Mutating a Minibinder Against a Bacteroidota Response Regulator Domain

The target is a response regulatory domain-containing protein from Bacteroidota, and the sequence used may represent just one domain of it. Its binding site combines a helical face, bearing both greasy and charged side chains, with neighbouring loops.

Target sequence: MNEPTIAKFENVMIIDDNVIDLYIASRMITKNNFGNNVLTYSKAQDALDYLKDNQDNEAVLPQIIFVDIYMPIMSGFEFLTSYNALPEKLKNYCHVYVISSTIDDYDIIRASTDVNIISFQVKPITKDFLDKIKQH

Starting binder, 71 residues with three helices: SDELRRALNEVLKDFDESDKRELLRLLDEYMRRIKARRKGGGPGNPPRSRRDRRYYIVLRRHLQRPLARSQ

The two are predicted to dock like this:
Amino acid sequence: MNEPTIAKFENVMIIDDNVIDLYIASRMITKNNFGNNVLTYSKAQDALDYLKDNQDNEAVLPQIIFVDIYMPIMSGFEFLTSYNALPEKLKNYCHVYVISSTIDDYDIIRASTDVNIISFQVKPITKDFLDKIKQH
Amino acid sequence: SDELRRALNEVLKDFDESDKRELLRLLDEYMRRIKARRKGGGPGNPPRSRRDRRYYIVLRRHLQRPLARSQ
């Protein structure tokens, strides 16, 4: 019979200072076979450092990055500013989705003009949303 | 909103009792930290999470409901 199911992506990163949202997103990702390894970061700078330190090692780089907008110290927008300065090879491998707990915030509208953001999703991350994300 | 409640219902259907219990513990701790920060916070940056409190209120309400009988 078939081998055990292989997840859609090998590595998926979640950046969110709220442990509740990290838990929900991580469980949704694993339960739906969306990611084999879930890299969780409660501090945006630590996630950015991971990407910088591993930029030449695709085996451990996330193919998908979910980043929350509202985080202390370094917001999701500030993360994206620093991320956008990283090498194009990394940015062509990683795909960034912005996640927010609200849809009425003008910050979401302003972020929609950032060409490096693939899309926005209102929390919670659902199976339907995960199913719409395409592999390459 | 009704869309939020629907999305939470769909997501939480896949969570067992262990997941619900852990989420309630995390949510209770989060709410306590928000209250402590408001009482001890001086002038300055209000937490943006206050604008998102409805999300967590709705989540808590869903987690506190008894699970439907499964078998």

All structures and outcomes here are computed predictions, untested by experiment. Each candidate was made from, and compared with, the best design so far, called the reference. Residues belong to the binder unless marked as the target's.

Candidate 1. The variant carrying Leu8→Ile and Arg69→Ala was predicted to bind about as well as the reference, the starting design. In helix 1, Leu8 had rested against target Pro124, which isoleucine only grazed. Position 69, in helix 3, made no lasting contact in either form. Neither mutation was kept.

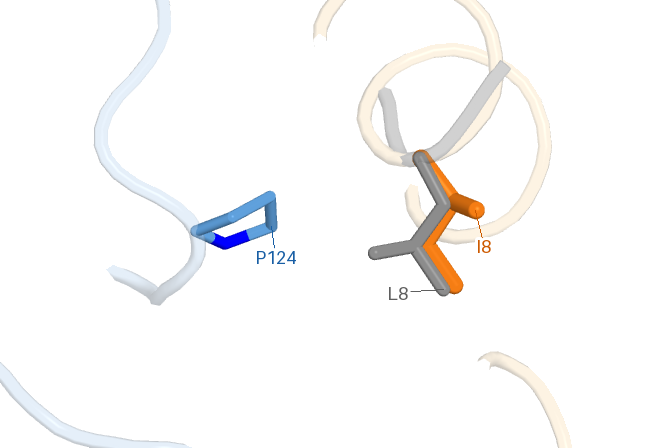
Leu8→Ile beside target Pro124, with the old side chain gray, the new one orange and target residues blue. Each close-up shows one of several predicted models, with close polar atoms joined by dashes; the text goes by what most predictions agree on, which may be fewer bonds.

Candidate 2. When Tyr30→Asp was introduced, the predicted verdict for binding was no change. The tyrosine, in helix 2, had lain against target Asn18 and Ile20, and aspartate kept only Ile20. New contacts from helix 3 to target Ser101 and Thr102 may have compensated. The reference stood.

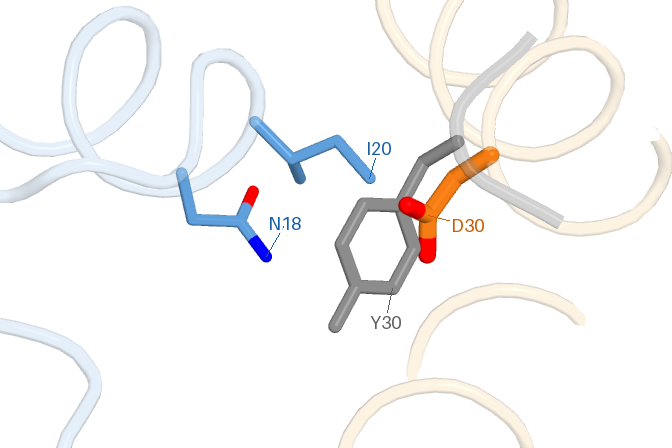
Tyr30→Asp with target Asn18 and Ile20.

Candidate 3. With Leu4→Met, engagement with the target likely remained steady. This helix 1 leucine had only brushed target Lys123 and Pro124, and methionine made no consistent contact, so there was probably little to lose. Leucine was retained.

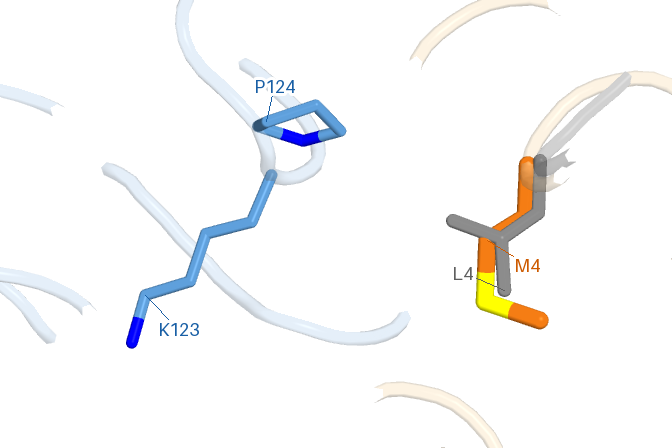
Leu4→Met near target Lys123 and Pro124.

Candidate 4. The binder was altered by Asp52→Asn and Tyr55→Asp, and its predicted grip loosened. In helix 3, position 52 lost its hydrogen bond to target Ser101, while position 55 left target Lys123 and merely skimmed Ser101. Neighbouring Tyr56 also lost its hold on target Asp21. Replacing a broad ring with a small charged group may have unsettled this patch, though the mutations' effects could not be separated. Both were dropped.

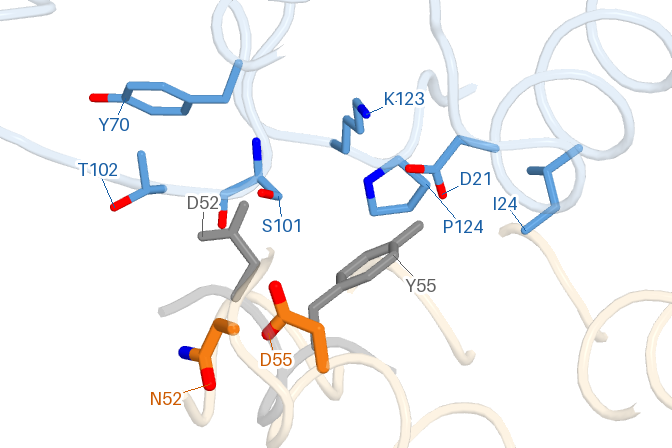
Asp52→Asn and Tyr55→Asp among target residues including Asp21, Ser101, Lys123 and Pro124.

Candidate 5. Glu3→Ala left the modelled interaction undisturbed. Neither side chain at this early helix 1 position made lasting contact with the target, which probably explains the indifference. The starting design remained the reference.

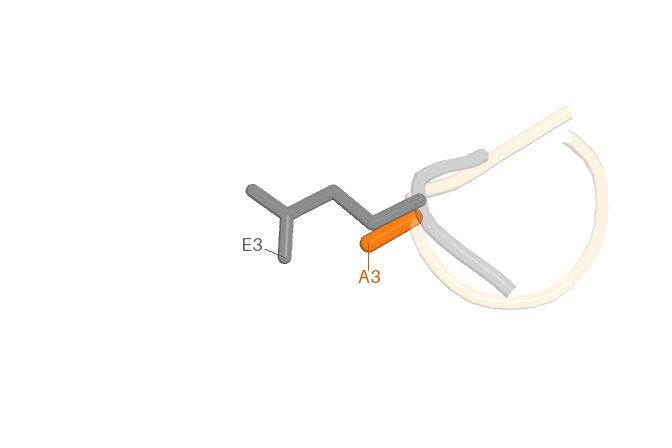
Glu3→Ala, with no target residue close enough to be drawn.

Candidate 6. The Pro66→Ala variant was predicted to bind more avidly than the reference. Neither residue held a contact with the target, but alanine suits a helix better than proline and may have steadied helix 3. Elsewhere, Asp14 traded its hydrogen bond with target Lys31 for one with target Asn32 and settled against target Met28, while Arg51 reached target Thr102. Any benefit was apparently indirect. This candidate became the reference.

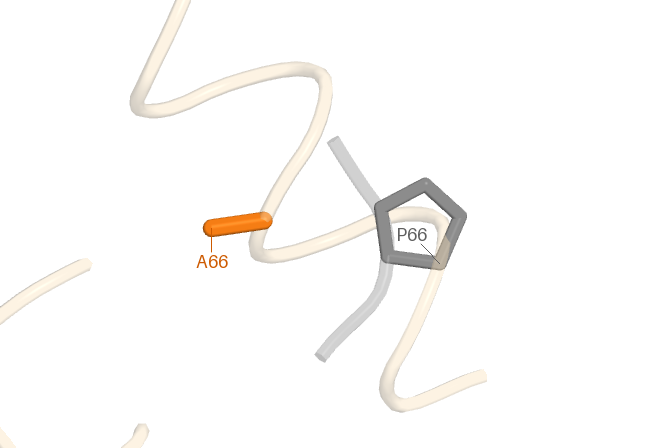
Pro66→Ala, with the old binder laid onto the new pose and no target residue near enough to draw.

Candidate 7. When Leu23→Met and Tyr30→Arg were introduced in helix 2, the predicted verdict was impairment. Methionine kept leucine's contacts with target Tyr23 and Ile24 and added Ile20, whereas arginine left target Ile20 and touched only Asn18. In helix 1, Glu10 and Asp14 lost contacts too. A positive charge may sit poorly beside this greasy patch, but neither mutation was tested alone. Both were discarded.

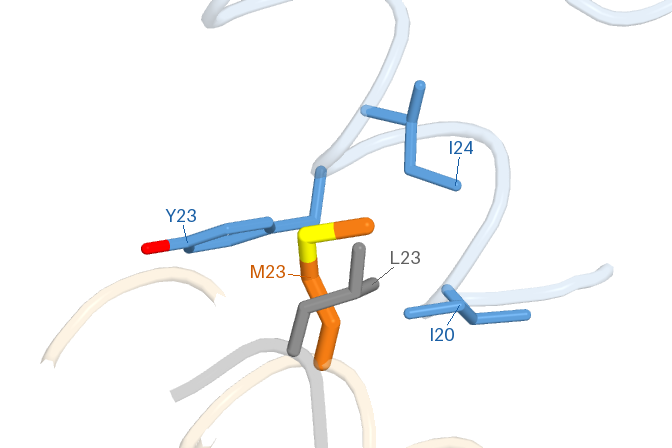
Leu23→Met with target Ile20, Tyr23 and Ile24.

Candidate 8. With Leu26→Gln, engagement with the target likely faded sharply. Leucine, in helix 2, had nestled against target Val19 and Tyr23. Glutamine lost the tyrosine and made only glancing contact with target Val19 and Ile20, and hydrogen bonds from Glu10 and Asp14 disappeared. A polar amide was presumably a poor cover for this hydrophobic surface. Leucine stayed.

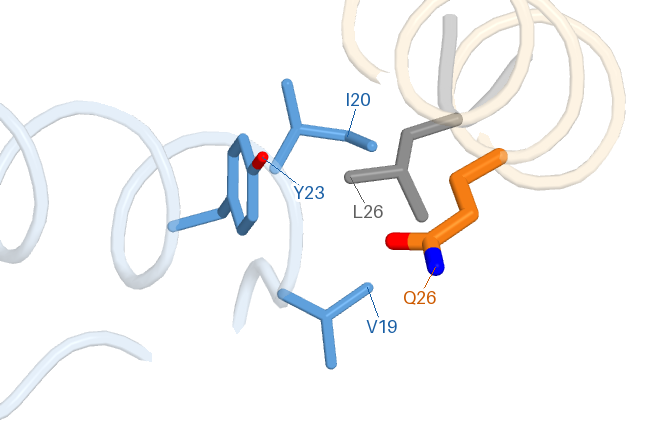
Leu26→Gln with target Val19, Ile20 and Tyr23.

Candidate 9. The binder was altered by Phe15→Ser and Tyr55→Asp, and its predicted grip loosened drastically. Phe15, in the loop after helix 1, had covered target Ile24, Arg27 and Met28, while Tyr55 had lain across target Ser101, Lys123 and Pro124. The variant could not be placed reliably on the target, so its contacts were unknown. Removing both rings probably stripped away too much buried surface, although their individual shares were unresolved. The pair was rejected.

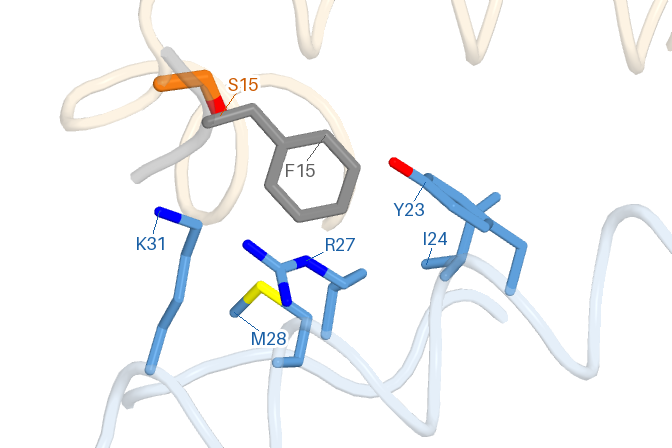
Phe15→Ser near target Ile24, Arg27 and Met28, with the variant laid onto the earlier design's pose.

Candidate 10. Leu23→Gly left the predicted interaction essentially undisturbed. Leucine had pressed against target Tyr23 and Ile24, whereas glycine scarcely reached target Ile20 and Tyr23. Leu26 picked up target Ile20, perhaps compensating, but the contacts did not fully explain why losing an entire side chain was tolerated. The reference was unchanged.

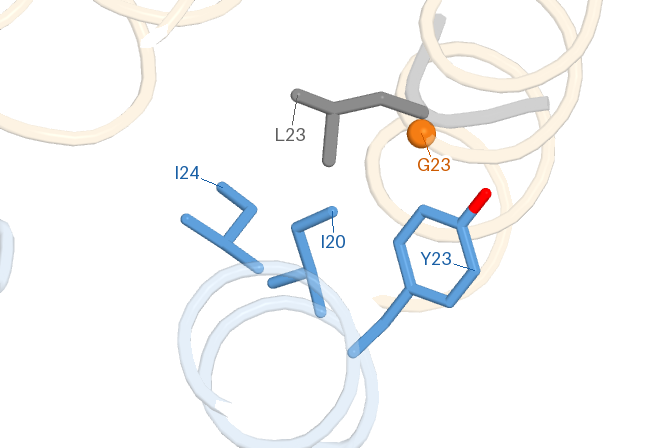
Leu23→Gly with target Ile20, Tyr23 and Ile24.

Candidate 11. The variant carrying Asp19→Thr and Glu22→Asp was predicted to bind far less avidly than the reference. Asp19, in helix 2, had formed salt bridges with target Arg27 and Lys31. Neutral threonine offered a hydrogen bond to Arg27 but could form no salt bridge. Position 22 went from leaning on target Tyr23 to hydrogen bonding with it. Lost charge pairing was the plausible cause, though it was not isolated. Neither mutation was kept.

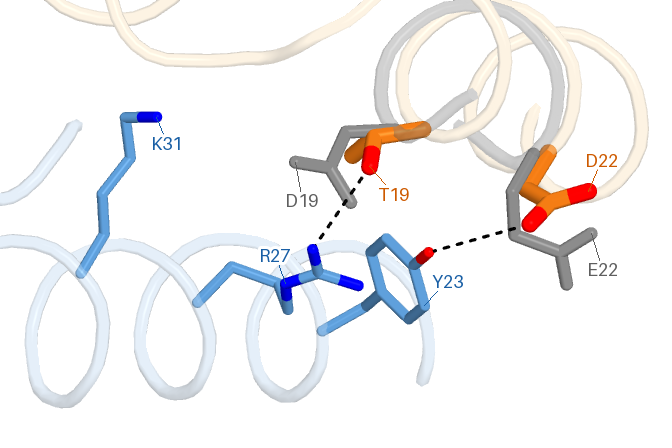
Asp19→Thr and Glu22→Asp with target Tyr23, Arg27 and Lys31.

Candidate 12. When Asp52→Leu and Tyr55→Leu were introduced, the predicted verdict was no change. The binder shifted on the target. Leu52 replaced the hydrogen bond to target Ser101 with close contact to Ser101 and Lys123, and Leu55 retained only target Pro124. Arg51 gained hydrogen bonds to the target backbone, while helix 1 lost some packing. Together, the leucines seemed able to cover much the same surface as the tyrosine. The reference stood.

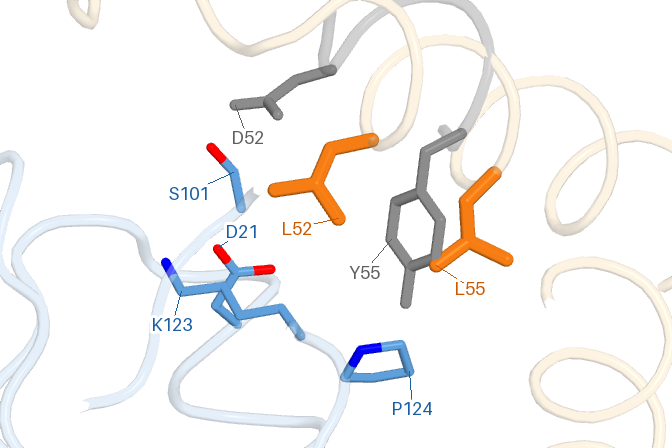
Asp52→Leu and Tyr55→Leu near target Ser101, Lys123 and Pro124, with the old binder laid onto the new pose.

Candidate 13. With Glu10→Asp, engagement likely remained steady. In helix 1, glutamate had touched target Thr126 and Asp128 and hydrogen bonded to the backbone of target Lys127 and Asp128. The shorter aspartate lost these contacts and left its negative charge near Asp128. Perhaps glutamate's bonds had been offset by similar repulsion, making them cheap to lose. The mutation was not kept.

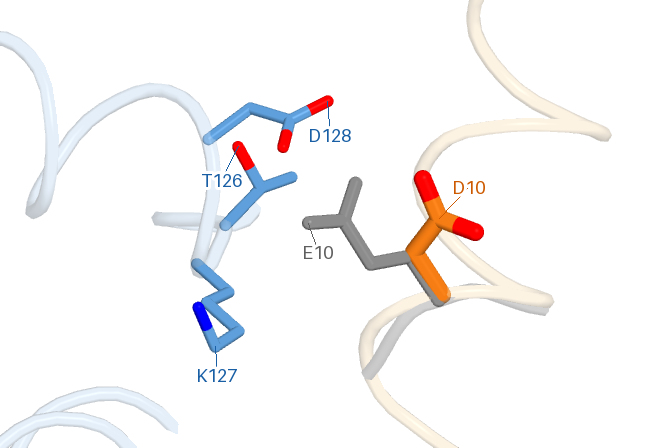
Glu10→Asp with target Thr126, Lys127 and Asp128.

Candidate 14. The binder was altered by Leu26→Phe, and its predicted grip loosened. The ring still met target Val19 and Tyr23, but distant Glu10 lost contact with target Thr126 and the Asp128 backbone. The extra bulk may have changed how the binder sat, suggesting that hydrophobicity alone was insufficient here. Leucine was retained.

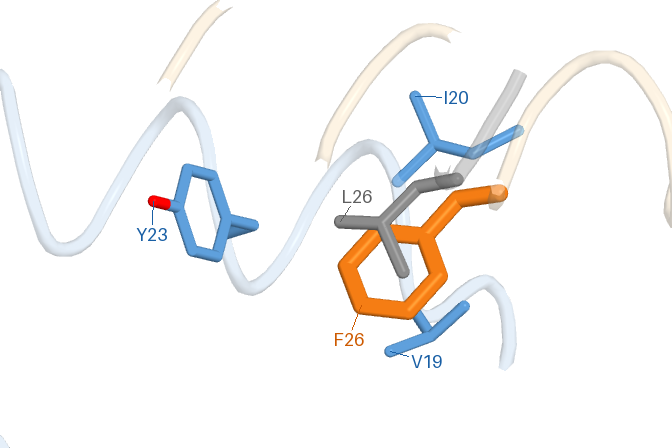
Leu26→Phe with target Val19, Ile20 and Tyr23.

Candidate 15. Due to Glu10→Gln and Asp52→Lys, the modelled interaction was reinforced. Glutamine preserved glutamate's contacts and added a hydrogen bond to target Asp128, since its neutral amide can donate to an acid that glutamate would repel. Lysine gave up target Ser101 and reached the backbone of target Tyr70. Leu26 also gained target Ile20. Either mutation, or both, could have supplied the improvement, and both were carried into the new reference.

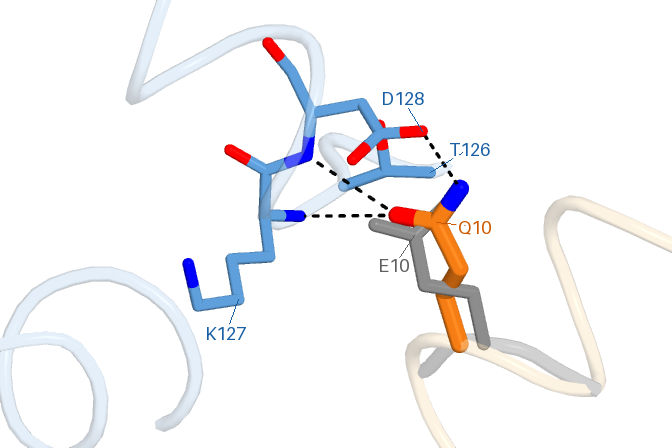
Glu10→Gln with target Thr126, Lys127 and Asp128.

Candidate 16. The Asp19→Glu variant was predicted to bind about as well as the reference. Glutamate maintained the salt bridges with target Arg27 and Lys31, although the hydrogen bond to target Tyr23 and Asp16's salt bridge to Lys31 were lost. Alongside candidate 11, this suggested that charge mattered more than length at this position. Aspartate stayed.

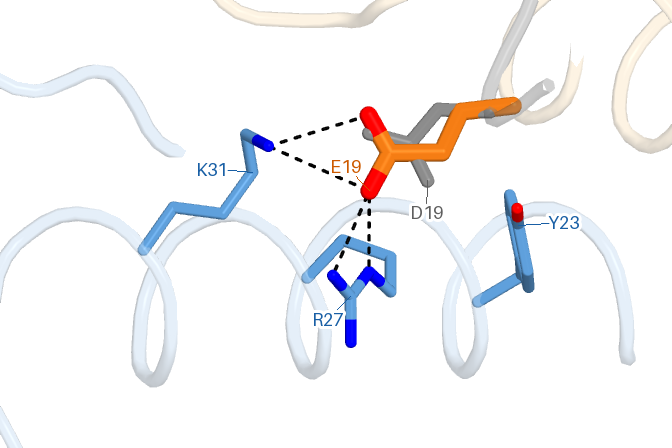
Asp19→Glu with target Tyr23, Arg27 and Lys31.

Candidate 17. When Leu8→Val was introduced, the predicted verdict was no change. Like isoleucine earlier, valine only grazed target Pro124, implying that leucine's closer fit there contributed little. The reference was unchanged.

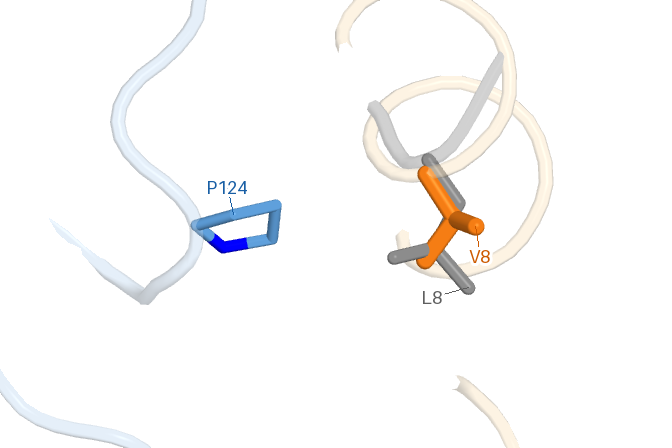
Leu8→Val beside target Pro124.

Candidate 18. With Leu26→Ile, engagement with the target likely faded. Isoleucine touched the same target residues, Val19, Ile20 and Tyr23, and Tyr30 even gained a hydrogen bond to target Asn18, so the contacts did not explain the decline. Branching close to the backbone may have suited the helix or the local fit less well. The mutation was dropped.

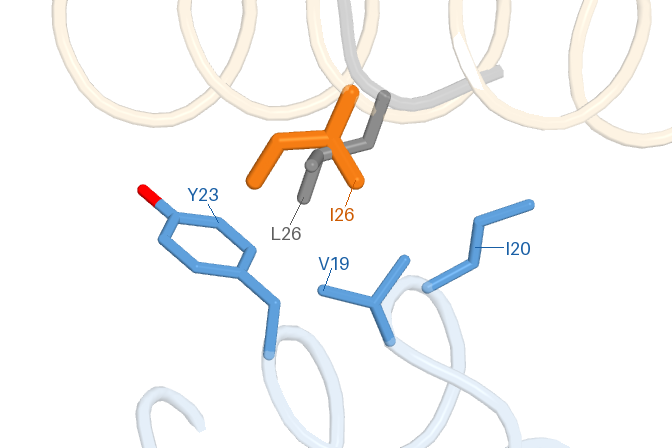
Leu26→Ile with target Val19, Ile20 and Tyr23.

The best design overall was candidate 15, combining Glu10→Gln, Asp52→Lys and Pro66→Ala. It was predicted to bind far better than the starting design, with a confidently modelled interface.

Final sequence: SDELRRALNQVLKDFDESDKRELLRLLDEYMRRIKARRKGGGPGNPPRSRRKRRYYIVLRRHLQRALARSQ

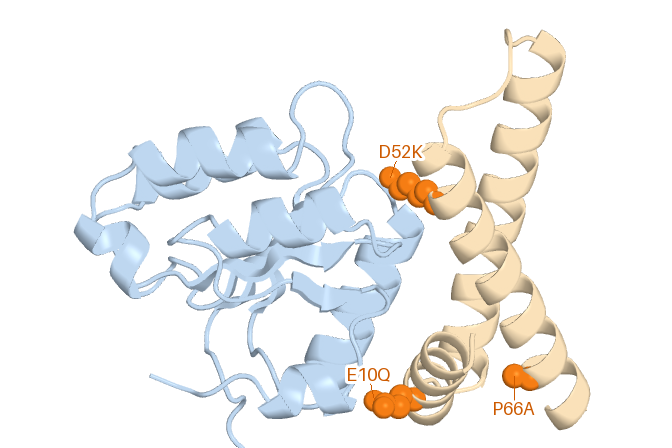
The final complex, with the target pale blue, the binder pale orange and side chains that differ from the start shown as orange spheres.

For this target, the predictions favored hydrophobic cover of the helical face, bordered by matched polar groups. The clearest preference was for leucine at position 26, against target Val19, Ile20 and Tyr23, where polar, aromatic and beta-branched replacements all fared worse. They also appeared to favor an acid at position 19, facing target Arg27 and Lys31. Evidence from paired mutations supported keeping Phe15 over target Ile24 and Met28, and a tyrosine or other hydrophobic residue at position 55 beside target Pro124. Tyr56 and Arg51 made polar contacts with target Asp21 and Asp104, respectively, but were never varied.

The models further preferred glutamine at position 10, near target Asp128, together with lysine at position 52, and alanine over proline at position 66. Positions 3, 4, 8, 23 and 30 each tolerated a substitution without gain. The changes to avoid, by these predictions, were replacing Leu26, combining Met23 with Arg30, and the paired mutations that removed the charge at position 19 or placed aspartate at position 55.